Point mutations in an antibody Fv against an ACT domain-containing protein

The target, an ACT domain-containing protein from Actinomycetes, or possibly one domain of it: MPPPRVMILADASRTATVIEVRAHDRPGLLWRVGQALGSCGLQVRAAQVDTLGAEAVDVFYVVDEEGLPLEDPAALAAVREEVLAALR

The starting Fv: VH: EVQLVQSGAEVKKPGESLKISCKGSGYDLTSYFISWVRQMPGKGLEWMGFIHPKRGKINYAPSFQGQVTISADKSISTAYLQWSSLKASDTAMYYCARSDAKKKHGGFDSWGQGTLVTVSS VL: DIQMTQSPSSLSASVGDRVTITCRASQSVINQLAWYQQKPGKAPKLLIYAASNLQSGVPSRFSGSGSGTDFTLTISSLQPEDFATYYCQQDLSSPLTFGQGTKVEIK

Predicted complex (target, then binder):
């Protein structure tokens, strides 16, 4: 199984931060990712949930507390690491 | 009690500038996005862009980028749409509309009454 | 850009009829779909947000369903005040886009 991957899809939306998560599909995966996003001060506006083989392929549309995308590169890096940590 | 009141109808000639307004009342302007929506005569609705008045963030639809300017003055709860040089094809009804910046799901839950802009020689 | 296609473009119906309008997105908008009603000379009015949530003050004869790419607005028993043009709109990603509209006319 490939390791979990978290990508910020920079050009996918101008109204939300779009985060793609690829990880082994397991119970509670969405909850763990949601908790990580919440700890970063982000709200999930929408999520596309899918599976490719044994791998979950989930795309999250998130916004900050004021309804805007997160654009600061350091903040985005921190979010990516927090979500990766939740996948381990 | 939420109201968006737009400036009155405009009759203009090609090449003239124009700035129309949308004044909000009955809500905290900083909690909402203000969008501008065009409706050409006999046509459907077109989203032009929005502004987040508190953060100053502006987002344009690609076809309107560089064609209009969206702005706001939060001290008077007013959003603006302006053209530096009008064209006859700008003849349309222009609506402002708000969406809740804090809701998970957007929807334009309040609309101005519209500003008719007529551009003819 | 996400294209929104409504059908039909127009329909004629009688008071009391059940009316169904469909909206198809060119790619998934998940549940980020709104429905509006517009009467001649008036601004649009929000009916449904997030595909199926009834906006406050909107009569319960209006309902929305669907997810992904296919959405439906239903009026369970058409009333005289419901003769209008209806628009769907996705609000998942910029640019926000509307369907072409469906005109509901009296038969």
């Amino acid at each position: 199984m490939p390791p979990p991957r978290v990508m910020i899809l920079a050009d996918a939306s101008r109204t939300a931060t779009v985060i793609e998560v690829r990880a082994h599909d397991r119970p509670g995966l969405l909850w763990r990712v949601g908790q990580a996003l919440g700890s970063c001060g982000l709200q999930v506006r929408a999520a596309q949930v899918d599976t490719l083989g044994a791998e979950a392929v989930d795309v999250f549309y998130v916004v900050d507390e004021e309804g805007l995308p997160l654009e600061d590169p350091a903040a985005l890096a921190a979010v990516r690491e927090e979500v990766l940590a939740a996948l381990r | 009690e939420v109201q968006l009141v737009q400036s009155g109808a405009e009759v203009k000639k090609p090449g003239e500038s124009l700035k129309i307004s949308c004044k909000g009342s009955g809500y905290d302007l900083t909690s909402y996005f203000i969008s501008w929506v065009r409706q050409m005569p006999g046509k459907g609705l077109e989203w032009m862009g929005f502004i987040h008045p508190k953060r100053g963030k502006i987002n344009y639809a690609p076809s309107f980028q560089g064609q209009v300017t969206i702005s706001a003055d939060k001290s008077i709860s007013t959003a603006y749409l302006q053209w530096s040089s009008l064209k006859a094809s700008d003849t349309a009804m222009y609506y402002c509309a708000r969406s809740d910046a804090k809701k998970k799901h957007g929807g334009f839950d309040s609309w101005g009454q519209g500003t008719l802009v007529t551009v003819s020689s | 850009d996400i294209q929104m296609t409504q059908s039909p473009s127009s329909l004629s119906a009688s008071v009391g009829d059940r009316v169904t309008i469909t909206c198809r997105a060119s790619q998934s908008v998940i549940n980020q779909l709104a429905w509006y009603q517009q009467k001649p000379g008036k601004a649009p009015k929000l009916l449904i947000y997030a595909a199926s949530n009834l906006q406050s003050g909107v009569p319960s004869r209006f309902s929305g369903s669907g997810s992904g790419t296919d959405f439906t607005l239903t009026i369970s028993s058409l009333q005289p005040e419901d003769f209008a043009t209806y628009y769907c709109q996705q609000d998942l990603s910029s640019p926000l886009t509307f369907g072409q509209g469906t005109k509901v006319e009296i038969k």

Binder residues are marked HC (heavy chain) or LC (light chain) and numbered sequentially along each chain; unmarked residues belong to the target. All structures and outcomes here are predictions, with no measured affinity behind them.

The site combines strands and loops. In the starting model, CDR-H2 meets the acidic loop from Asp64 to Glu71 with basic side chains, surrounds its Leu68, and reaches another loop at Arg14 and Thr15. The light chain lies across the strand residues Ala46, Ala47, Gln48 and Tyr61.

Variant 1. LC glutamine 32 to histidine gives a predicted loss against the starting design, which remains the current lead. The glutamine rests against Ala46. The histidine cannot be placed reliably, so the structural cause is unclear.

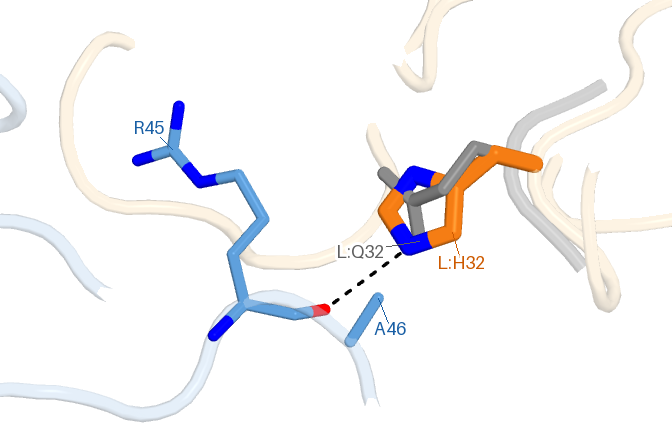
LC glutamine 32 to histidine near Arg45 and Ala46, with the old side chain gray, the new one orange and target residues blue. Here and below, any dashes link polar atoms that lie close in one sampled model; only those that persist from model to model count as bonds in the text.

Variant 2. HC arginine 55 to histidine brings a large predicted loss. The arginine forms salt bridges with Asp64 and Glu66 and lies against Leu68, whereas the histidine's position is uncertain. A shorter, mostly neutral side chain probably cannot replace that reach and charge.

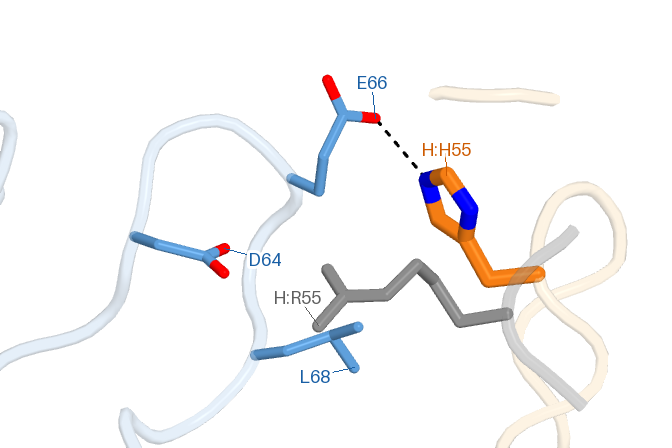
HC arginine 55 to histidine, with Asp64, Glu66 and Leu68.

Variant 3. HC glycine 107 to alanine yields a predicted gain and becomes the current lead. Neither residue keeps contact with the target, although elsewhere LC Ser94 acquires a hydrogen bond to Arg14. Alanine may restrain the CDR-H3 backbone, but no direct contact explains the result.

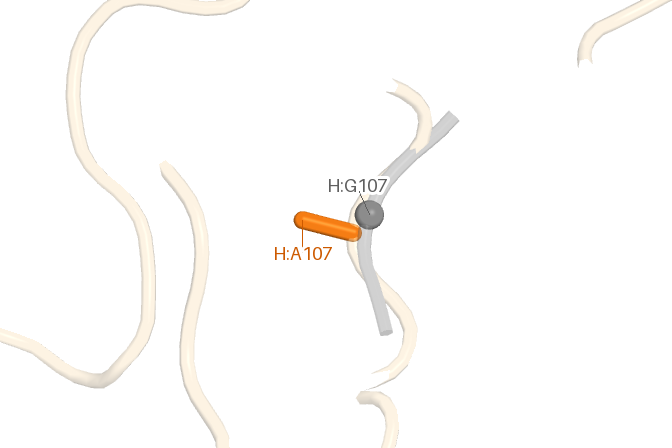
HC glycine 107 to alanine, with no target residue near enough to draw.

Variant 4. HC lysine 57 to tyrosine leaves predicted binding about level and is not kept. The lysine touches Leu68 and forms a salt bridge with Glu71. Tyrosine covers Leu68 and Pro69 and hydrogen-bonds to Glu71 and the Arg14 backbone. Elsewhere, the LC Leu92 backbone gains a bond to Thr15, while HC Asn59 and HC Tyr60 lose theirs to Arg14. These exchanges appear to cancel.

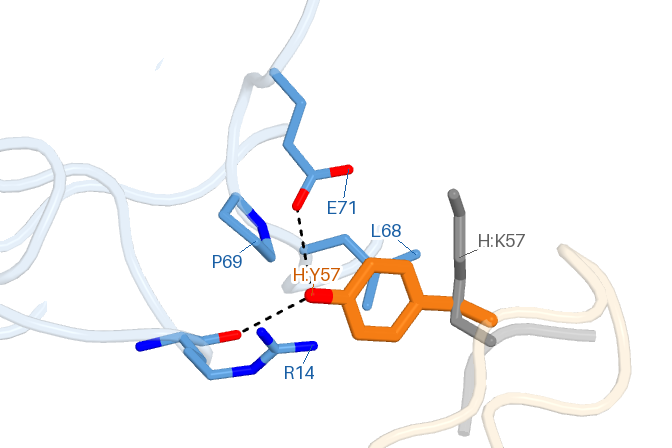
HC lysine 57 to tyrosine, with Arg14, Leu68, Pro69 and Glu71.

Variant 5. With LC serine 94 to phenylalanine, the prediction is a loss. The ring contacts Arg14 and Thr15 but gives up the serine's hydrogen bond to Arg14. Although the LC Leu92 backbone gains a bond to Thr15, HC Phe50 leaves Thr15 and HC Asn59 loses its bonds to Arg14. The added bulk seems to disturb the heavy chain's hold on this loop.

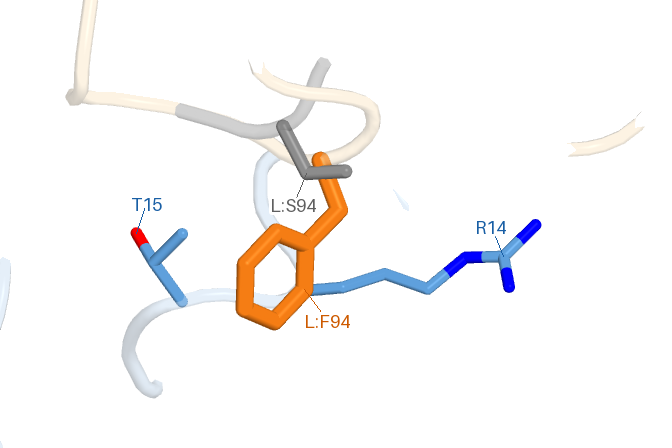
LC serine 94 to phenylalanine, with Arg14 and Thr15.

Variant 6. HC lysine 104 to proline makes little predicted difference, so the lysine stays. It only grazes Val44 and Arg45, while proline settles against Arg45. HC His52 gains contact with Glu66 and HC Asn59 loses contact with Arg14, apparently an even trade.

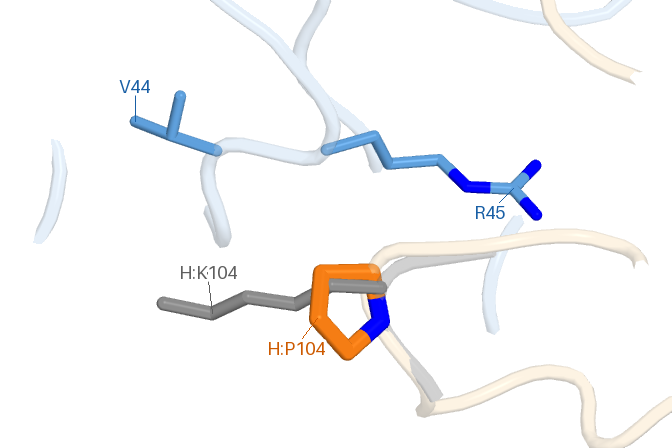
HC lysine 104 to proline, with Val44 and Arg45.

Variant 7. HC serine 31 to glycine produces a predicted gain and joins HC Ala107 in the current lead. Neither version of this CDR-H1 residue engages the target consistently, and HC Asn59 and LC Ser94 each lose a hydrogen bond to Arg14. The contacts do not account for the improvement.

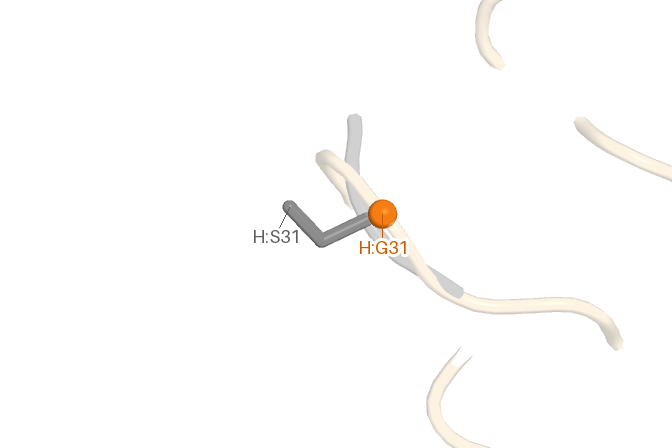
HC serine 31 to glycine, with no target residue within drawing range.

Variant 8. LC serine 93 to aspartate is a predicted gain and is carried forward. The serine only brushes Ala12, Ser13 and Thr15. Aspartate sits against Ser13 and hydrogen-bonds to it and to the Arg14 backbone. On either side, the LC Leu92 backbone bonds to Thr15 and LC Ser94 comes against Arg14. A carboxylate is a good acceptor for hydroxyl and backbone NH groups, and it probably anchors CDR-L3 along this loop.

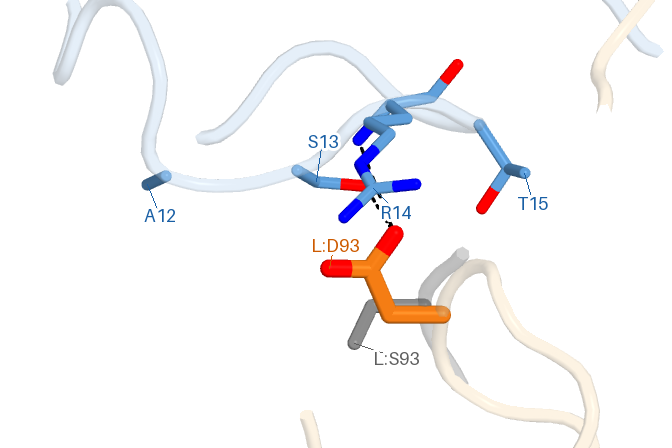
LC serine 93 to aspartate, with Ala12, Ser13, Arg14 and Thr15.

Variant 9. For LC glutamine 32 to methionine, predicted binding is essentially unchanged. Methionine preserves the contact with Ala46 and extends to Arg45, which HC Lys104 now also touches and hydrogen-bonds through its backbone. The extra contacts bring no evident benefit, and glutamine is retained.

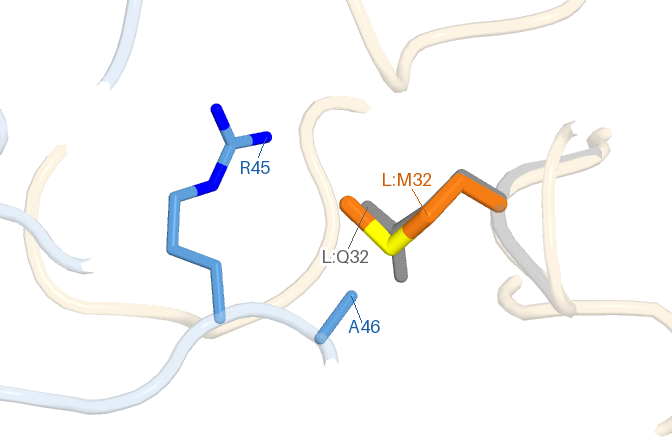
LC glutamine 32 to methionine, with Arg45 and Ala46.

Variant 10. LC serine 28 to isoleucine comes out even with the current lead in the prediction and is not adopted. A hydrogen bond to Gln48 gives way to packing against the same residue, and HC Lys104 gains contact with Arg45. That hydrogen bond appears replaceable.

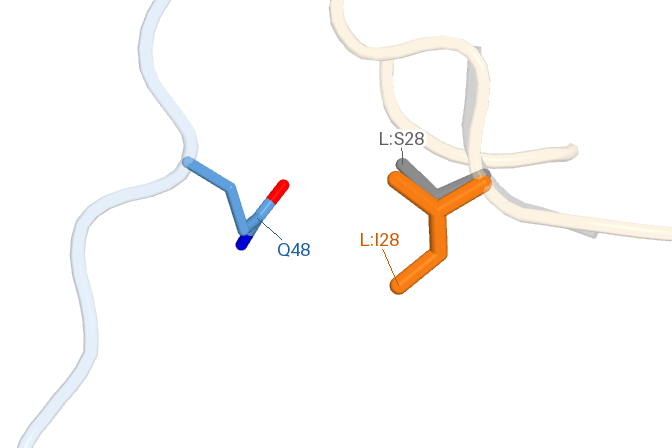
LC serine 28 to isoleucine, with Gln48.

Variant 11. LC serine 28 to threonine is predicted to be neutral, and serine stays. Both side chains carry a hydroxyl and hydrogen-bond to Gln48, so the additional methyl group seems to contribute little.

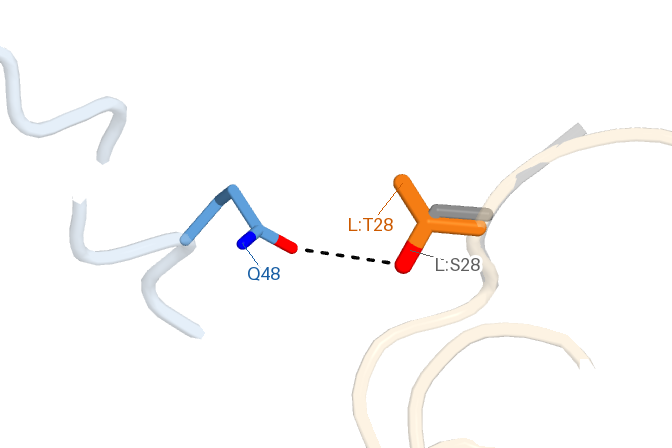
LC serine 28 to threonine, with Gln48.

Variant 12. LC aspartate 93 to glutamate results in a predicted loss. The bonds to Ser13 and the Arg14 backbone disappear, and the glutamate instead touches and hydrogen-bonds to Tyr61. Since the charge is the same, length is the likely cause: the extra methylene appears to carry the carboxylate away from the loop's donors.

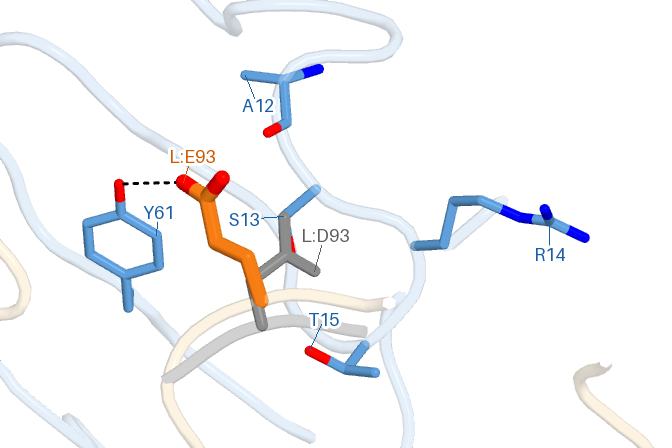
LC aspartate 93 to glutamate, with Ala12 through Thr15 and Tyr61.

Variant 13. Changing HC lysine 57 to histidine has no clear predicted effect, and the current lead stands. Histidine maintains contact with Leu68 but lacks the salt bridge to Glu71, which suggests that this charge pair is dispensable.

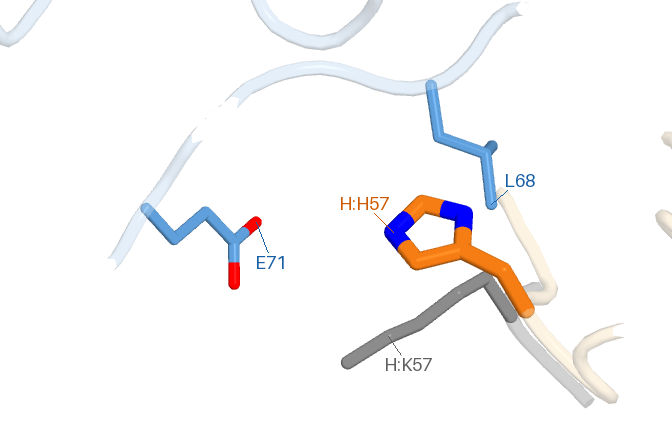
HC lysine 57 to histidine, with Leu68 and Glu71.

Variant 14. LC leucine 92 to asparagine causes a large predicted loss. Leucine lies against Tyr61 while its backbone hydrogen-bonds to Thr15. Asparagine does neither, and its backbone bonds to Arg45 instead. Losing the nonpolar contact with the ring plausibly lets CDR-L3 shift.

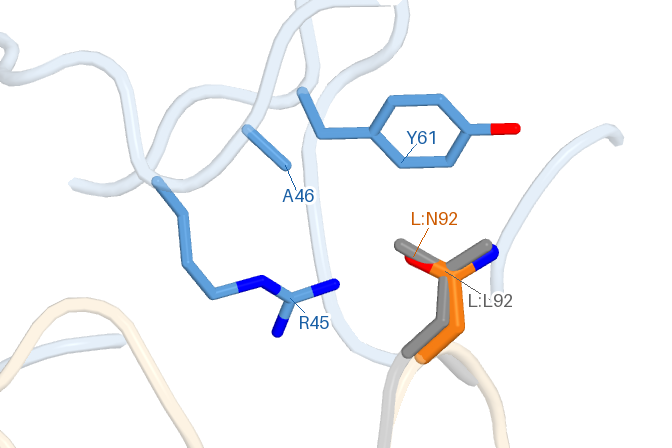
LC leucine 92 to asparagine, with Arg45, Ala46 and Tyr61.

Variant 15. LC leucine 92 to tyrosine also shows a large predicted loss. The tyrosine contacts Tyr61 and even hydrogen-bonds to it, but the backbone again switches from Thr15 to Arg45, and LC Gln32 loses Ala46. Taken with the asparagine result, this suggests that touching Tyr61 is insufficient and that leucine's shape helps seat the backbone.

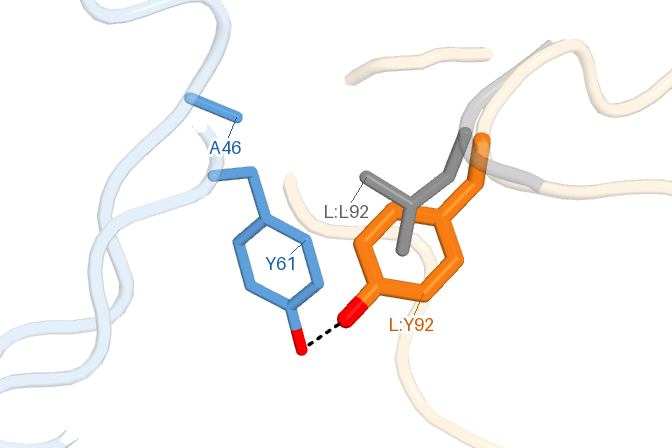
LC leucine 92 to tyrosine, with Ala46 and Tyr61.

Variant 16. HC lysine 57 to glycine leads to a predicted loss. Contact with both Leu68 and Glu71 vanishes. HC Asn59 also loses its bond to the Arg14 backbone, while new bonds link the HC Tyr60 backbone to Arg14 and LC Asp93 to the Thr15 backbone. Lysine, tyrosine and histidine all reach Leu68 and fare similarly, so covering that leucine is probably what matters here.

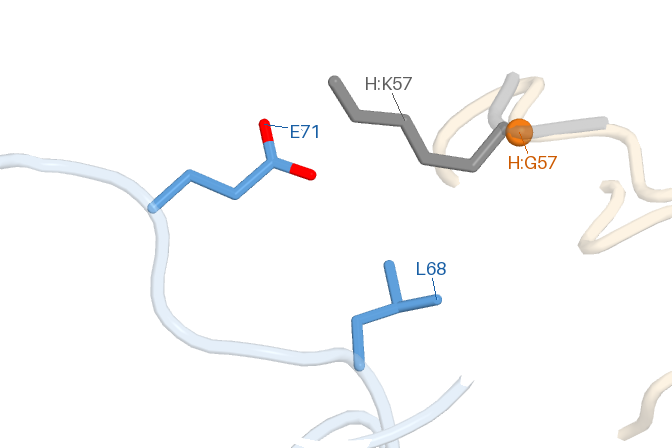
HC lysine 57 to glycine, with Leu68 and Glu71.

The best design is variant 8, which combines HC glycine 107 to alanine, HC serine 31 to glycine and LC serine 93 to aspartate. It shows a large predicted gain over the start, and its interface is modelled with confidence.

Its sequence: VH: EVQLVQSGAEVKKPGESLKISCKGSGYDLTGYFISWVRQMPGKGLEWMGFIHPKRGKINYAPSFQGQVTISADKSISTAYLQWSSLKASDTAMYYCARSDAKKKHGAFDSWGQGTLVTVSS VL: DIQMTQSPSSLSASVGDRVTITCRASQSVINQLAWYQQKPGKAPKLLIYAASNLQSGVPSRFSGSGSGTDFTLTISSLQPEDFATYYCQQDLDSPLTFGQGTKVEIK

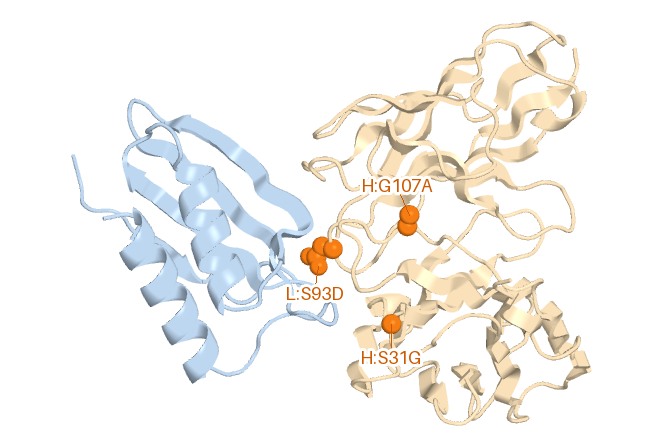
The final complex, with the target pale blue, the binder pale orange and side chains that differ from the start as orange spheres.

On the heavy chain, the predictions favor a long, positive side chain at HC 55 facing Asp64 and Glu66, and enough bulk at HC 57 to cover Leu68, whether charged or not. HC Phe33, HC His52 and HC Lys54 complete that patch, though their importance is untested. Alanine at HC 107 and glycine at HC 31 are also preferred, presumably for indirect reasons.

On the light chain, they favor leucine at LC 92 against Tyr61, the short carboxylate of aspartate at LC 93 beside Ser13 and Arg14, and a small polar serine over phenylalanine at LC 94. LC Ile30, also untested, spans the strands, while LC 28 tolerates threonine or isoleucine and LC 32 tolerates methionine. The changes to avoid are histidine at HC 55 or LC 32, glycine at HC 57, asparagine or tyrosine at LC 92, a longer acid at LC 93 and a bulky ring at LC 94.